# Fitting a nanobody to the strands of LSm3

The surface this nanobody covers on U6 snRNA-associated Sm-like protein LSm3 is built mostly from β-strands, with hydrophobic side chains lying among polar and charged ones. Every structure and binding outcome below is a computer prediction, with nothing measured in the lab.

Target sequence: MVDEVDQQQTTNTVEESLDLIRLSLDELIYVKMRNDQELRGRLHAYDERLNMILGDVEETVMTIETDEETYEEIYKYTKQNIPMLFVRGDGVVLVAPPLRVG

Starting nanobody: DVQLVESGGGLVQPGGSLRLSCAASGFTSGITIMGWFRQAPGKEREFIGSIVIDDDYTFYAVSEKGRFTISRDNSKNTLYLQMNSLRPEDTAVYYCAADQYRNGRYSGYWGQGTLVTVSS

Numbering runs sequentially along each chain and follows no antibody scheme. At the start, the binder's Phe59 in CDR2 lies across target residues Ala45, Tyr46, Asp47, Asn51, Ile53 and Phe86. From the framework, Phe37 meets target Met84, Phe47 covers target His44, Ala45 and Ile53, and Val62 touches target Leu25. Each round changes the parent sequence, meaning the best binder so far.

## Round 1: What do Phe59→Leu, Ala98→Gly and Tyr106→Asn do together?

Prediction: Computed binding goes up. Leu59 keeps target Ala45, Tyr46 and Ile53 and adds Met52, but gives up Asp47, Asn51 and Phe86. In CDR3, Asn106 rests on target Ile82, whereas tyrosine met Gln37 and Leu85, and position 98 still only grazes target Met84. No single change can take the credit, and all three carry forward.

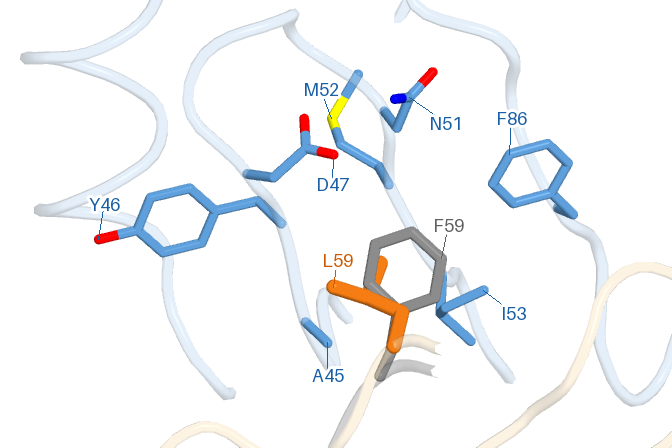
Phe59→Leu beside target Ala45, Tyr46, Ile53 and Phe86, with the old side chain gray, the new one orange and target residues blue. Each close-up shows one of several predicted models, with close polar atoms joined by dashes; the text goes by what most predictions agree on, which may be fewer bonds.

## Round 2: How does Gly98→Arg fare?

Prediction: The variant ranks lower, so glycine stays. Glycine brushes target Met84, while arginine finds no lasting partner. A long, charged side chain probably fits poorly beside this hydrophobic residue.

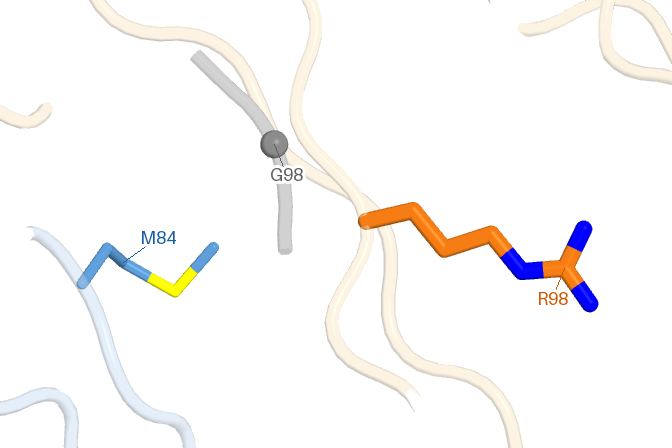
Gly98→Arg near target Met84.

## Round 3: What happens with Val52→Tyr?

Prediction: This change is expected to reduce affinity and is dropped. Both side chains sit against target Phe86 from CDR2, so the contacts leave the result unexplained. The compact valine may simply suit the space better.

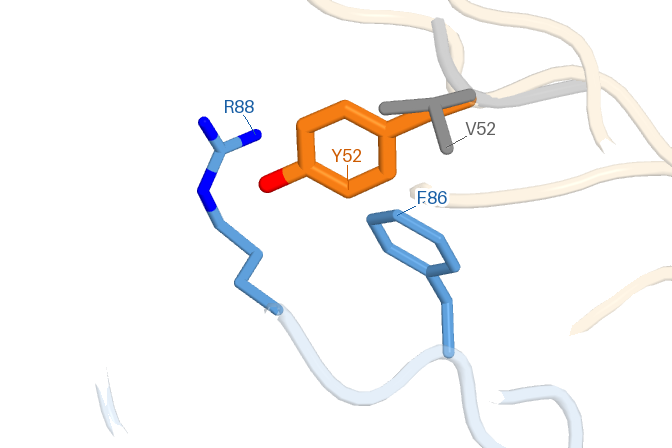
Val52→Tyr with target Phe86 and Arg88.

## Round 4: What comes of Tyr57→Asp, Asp99→Asn and Asn106→Leu?

Prediction: Computed binding falls sharply, and the parent sequence stands. The variant cannot be placed reliably on the target. In the parent sequence, CDR2's Tyr57 hydrogen-bonds to target Asp47 and leans on Phe86, so an aspartate could bring like charges together. The two CDR3 changes may also contribute.

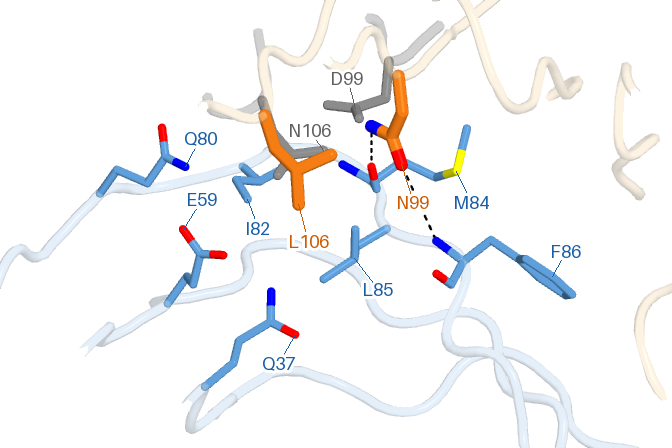
Asn106→Leu and Asp99→Asn with target Ile82, Met84 and Leu85.

## Round 5: Where does Gly108→Ile rank?

Prediction: It ranks lower and is set aside. Isoleucine at this CDR3 position presses against target Pro83, which glycine only skims. The added contact brings no net benefit, perhaps because the loop needs glycine's flexibility or small size.

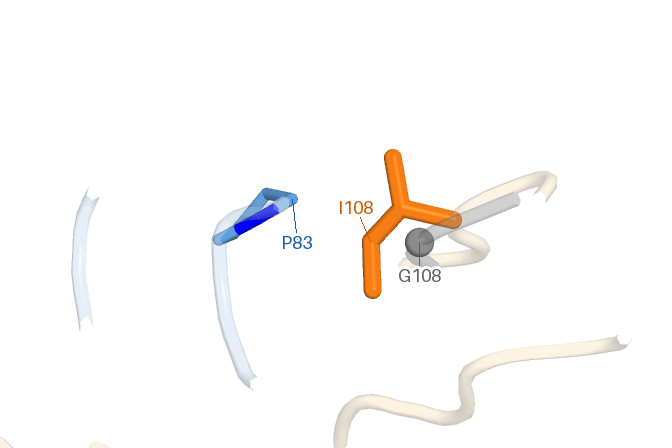
Gly108→Ile next to target Pro83.

## Round 6: What is the effect of Asp99→Met?

Prediction: The change is predicted to impair binding, so aspartate remains. Asp99 lightly touches target Ile82, Met84 and Leu85, while methionine settles on Leu85. Elsewhere, binder Phe47 gains target Ala45, but binder Leu59 loses target Ile53. The longer side chain may shift the fit across the interface.

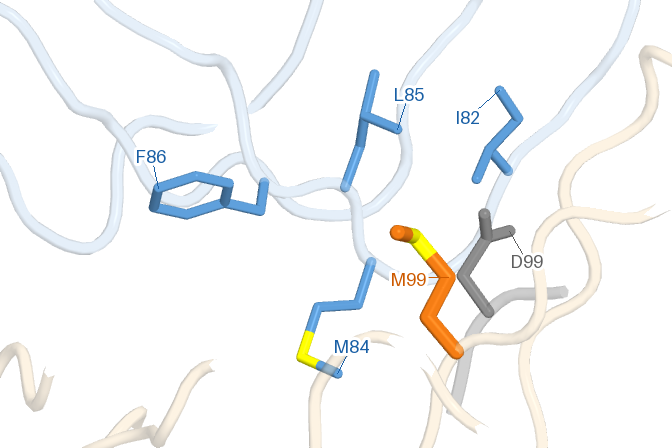
Asp99→Met among target Ile82, Met84, Leu85 and Phe86.

## Round 7: How do Gly35→Glu, Ser50→Lys and Tyr57→Phe play out?

Prediction: A large loss of affinity is expected, and none is kept. No dependable bound structure emerges. Gly35 in CDR1 and Ser50 in CDR2 lie by target Met84 and Ile53, respectively, where long, charged replacements could be costly to bury. Phe57 also lacks the hydroxyl that bonds to target Asp47.

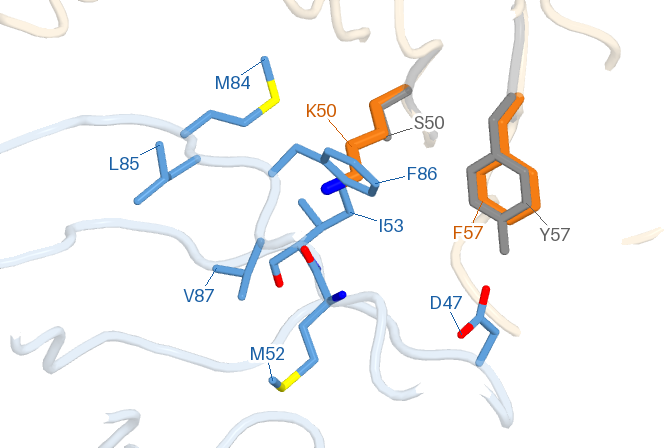
Tyr57→Phe and Ser50→Lys, with the variant laid onto the parent sequence's pose, near target Asp47, Ile53 and Phe86.

## Round 8: What about Ile33→Met, Asp55→Thr and Tyr57→Asn?

Prediction: Computed binding goes down, leaving the parent sequence in place. In CDR1, Met33 adds target Ile53 and Met84 to isoleucine's contact with Phe86. Asn57, however, loses tyrosine's hold on target Asp47 and Phe86, which may outweigh that gain. Position 55 makes no stable contact either way, and binder Asn106 moves from target Ile82 to Leu85.

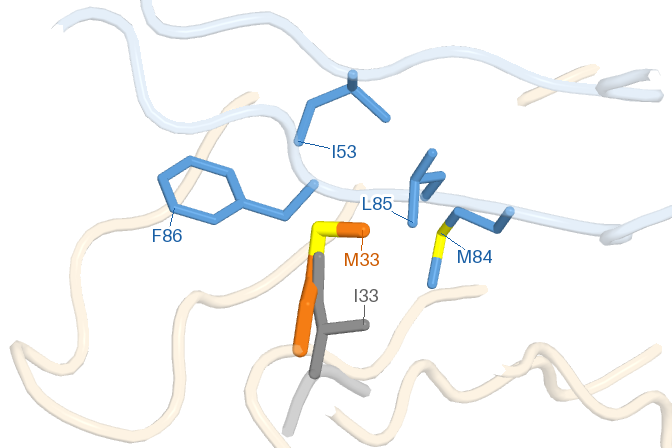
Ile33→Met with target Ile53, Met84 and Phe86.

## Round 9: What follows from Asp54→Glu, Leu59→Phe and Asp99→Thr?

Prediction: The trio is predicted to improve binding and joins the parent sequence. Glu54 in CDR2, one carbon longer than the unengaged aspartate, forms a salt bridge with target Arg88. The restored Phe59 regains target Asp47 and Phe86 while leaving Met52. Thr99 replaces glancing contacts with a hydrogen bond to the backbone of target Met84.

Binder Asn106 also gains a hydrogen bond to target Glu59 and contact with Leu85. Two links disappear: binder Glu44's salt bridge to target Arg42, and binder Tyr57's hydrogen bond to target Asp47. Any of the three changes could drive the net gain.

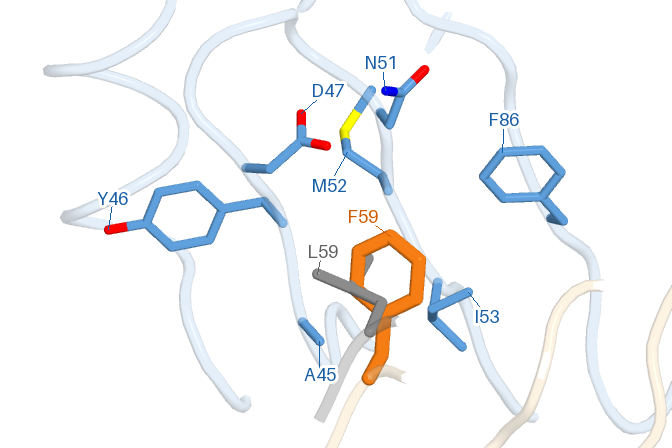
Leu59→Phe with target Ala45, Tyr46, Asp47, Ile53 and Phe86.

## Round 10: How do Ile33→Phe, Tyr57→Asn and Tyr109→Arg compare?

Prediction: The combination ranks lower and is discarded. Phe33 keeps isoleucine's target partners, Met84 and Phe86, and adds Ile53 and Leu85. Binder Phe37 and Ala97 gain target His44 and Met84, respectively. Positions 57 and 109 remain marginal, near target Asp47 and Pro83. These richer contacts do not explain the decline.

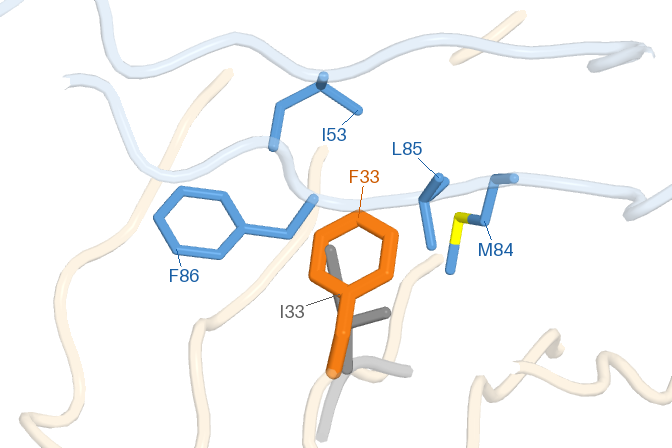
Ile33→Phe with target Ile53, Met84, Leu85 and Phe86.

## Round 11: What does Gly98→Ala do?

Prediction: Computed binding is about level, and glycine is retained. Both residues just graze target Met84. This position appears to accept either small residue, which suggests that Ala98→Gly mattered little in round 1.

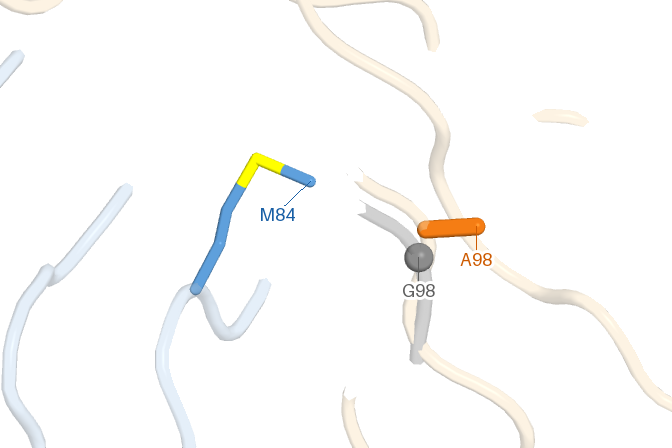
Gly98→Ala near target Met84.

## Round 12: What results from Ile33→Met, Met34→Ser and Tyr109→Phe?

Prediction: These changes are expected to reduce affinity and are not adopted. Met33 keeps target Phe86 but trades Met84 for Asn51, Val87 and Arg88, while positions 34 and 109 have little contact before or after. Binder Thr99 loses its bond to the target backbone, and target Ala45 passes from binder Phe59 to Phe47. New contacts, including a hydrogen bond from binder Gly104's backbone to target Gln37, apparently fail to compensate.

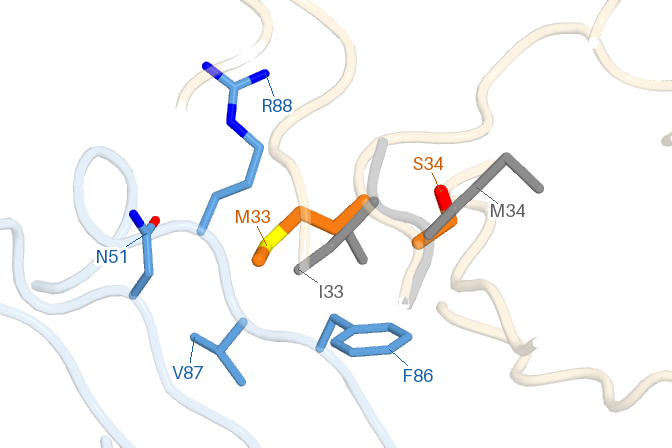
Ile33→Met and Met34→Ser, with the old binder laid onto the new pose, near target Asn51, Phe86, Val87 and Arg88.

## Round 13: Where do Gly35→Tyr, Val52→Ile and Arg105→Ser land?

Prediction: They rank far lower, so the parent sequence continues. The modelled complex is too uncertain for its contacts to be read. A tyrosine replacing Gly35 could crowd target Met84, although the changes at 52, against target Phe86, and at 105, near target Thr78 and Gln80, may share the blame.

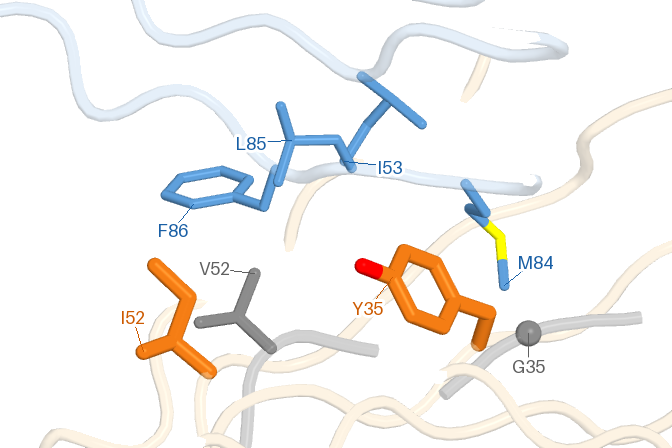
Gly35→Tyr and Val52→Ile with target Ile53, Met84 and Phe86.

## Round 14: What happens with Met34→Phe, Gly98→Tyr and Asn106→Lys?

Prediction: Computed binding drops steeply, and all three are rejected. Asn106 hydrogen-bonds to target Glu59, makes a backbone hydrogen bond with Gln80, and lies against Ile82 and Leu85. Lysine keeps only Leu85. That loss is a plausible cause, though the rings at 34 and 98 also add bulk while still hardly touching target Met84.

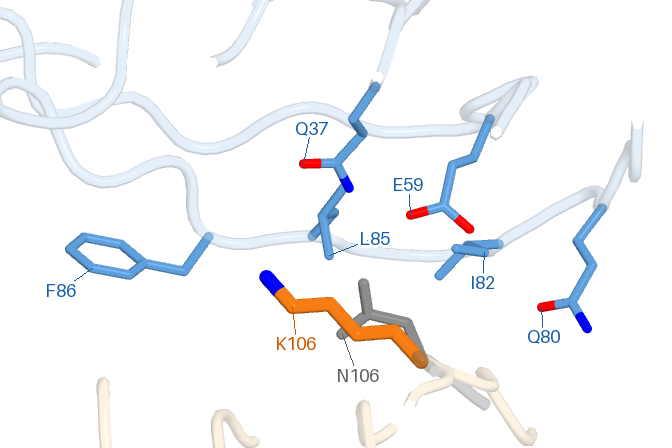
Asn106→Lys with target Glu59, Gln80, Ile82 and Leu85.

## Round 15: How does Tyr57→Arg fare?

Prediction: Arginine is expected to enhance affinity and enters the parent sequence. Tyrosine by now only brushes target Asp47, whereas arginine forms a salt bridge with it. As this is the sole change, the gain belongs to Arg57, most likely through that pairing of opposite charges.

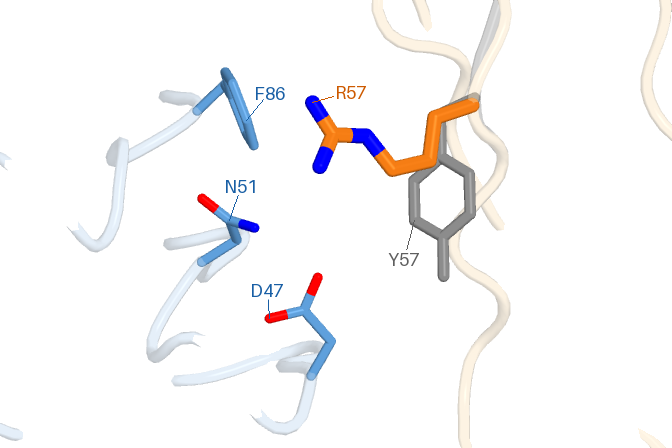
Tyr57→Arg with target Asp47, Asn51 and Phe86.

## Round 16: What is the effect of Ala97→Tyr?

Prediction: It is predicted to impair binding severely, so alanine stays. At the base of CDR3, alanine scarcely reaches target Met84. Tyrosine contacts both Pro83 and Met84, and binder Phe47 also gains Met84. The contacts alone do not explain the drop, but the ring may be too large for this spot.

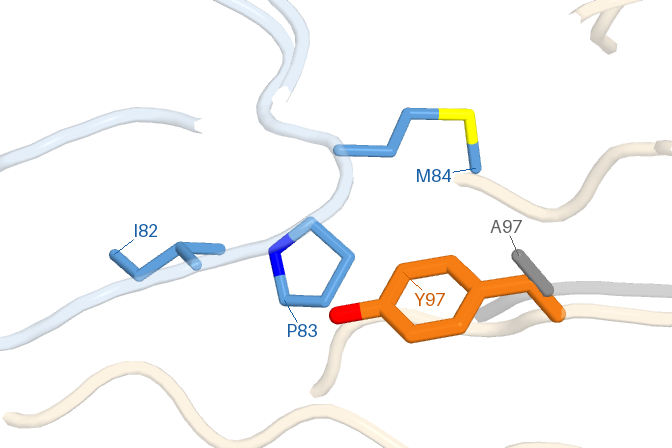
Ala97→Tyr beside target Ile82, Pro83 and Met84.

## Round 17: What do Ser50→Thr, Phe59→Met and Gly108→Tyr do together?

Prediction: The variant ranks much lower and is not carried forward. Thr50 firms up a faint contact with target Ile53, and Tyr108 covers target Pro83 and Met84. Met59 keeps target Ile53 but exchanges Ala45, Asp47 and Phe86 for Tyr46 and Met52. Binder Ile33 loses target Ile53, and binder Asn106 loses its bond to target Glu59. Bulk at 108 is one suspect, given round 5.

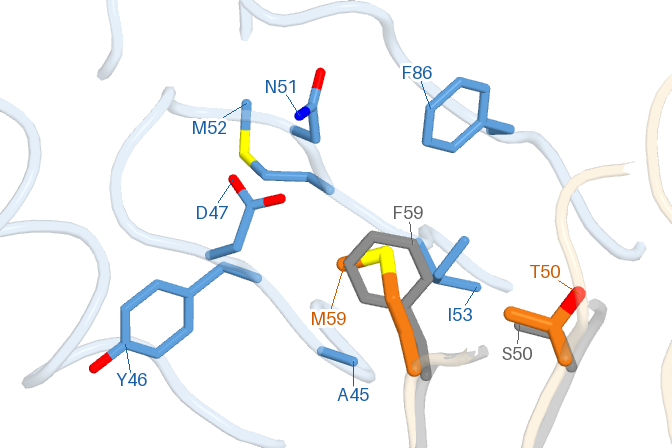
Phe59→Met and Ser50→Thr with target Ala45, Tyr46, Met52, Ile53 and Phe86.

## The overall result

The best design comes from round 15 and ranks far higher than the start, with a confidently predicted interface. It carries Asp54→Glu, Tyr57→Arg, Ala98→Gly, Asp99→Thr and Tyr106→Asn.

Final nanobody: DVQLVESGGGLVQPGGSLRLSCAASGFTSGITIMGWFRQAPGKEREFIGSIVIEDDRTFYAVSEKGRFTISRDNSKNTLYLQMNSLRPEDTAVYYCAGTQYRNGRNSGYWGQGTLVTVSS

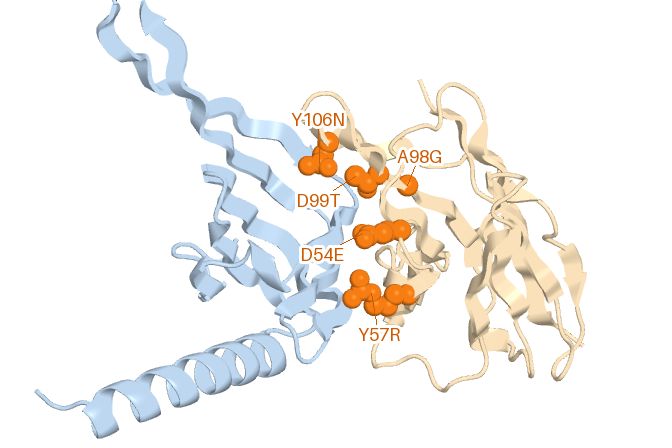
The final complex, with the target pale blue, the binder pale orange and side chains that differ from the start as orange spheres.

## What LSm3 wants from a binder

The predictions favor a hydrophobic center, with binder Ile33, Phe37, Phe47, Val52 and Phe59 together covering target His44, Ala45, Ile53, Met84 and Phe86. Framework Val62 and Trp110 extend it to target Leu25 and Pro83.

Around that center, they favor matched polar partners. The clearest case is Arg57 opposite target Asp47. Glu54 pairs with target Arg88, Thr99 bonds to the backbone of target Met84, and Asn106 engages target Glu59 and Gln80, though each of these three arrives alongside other changes.

The predictions disfavor bulky replacements at binder positions 97, 98 and 108, tyrosine at 52 and methionine at 99. Combined changes suggest keeping 35 and 50 small too. On this surface, a larger side chain often touches more of the target while computed binding still goes down.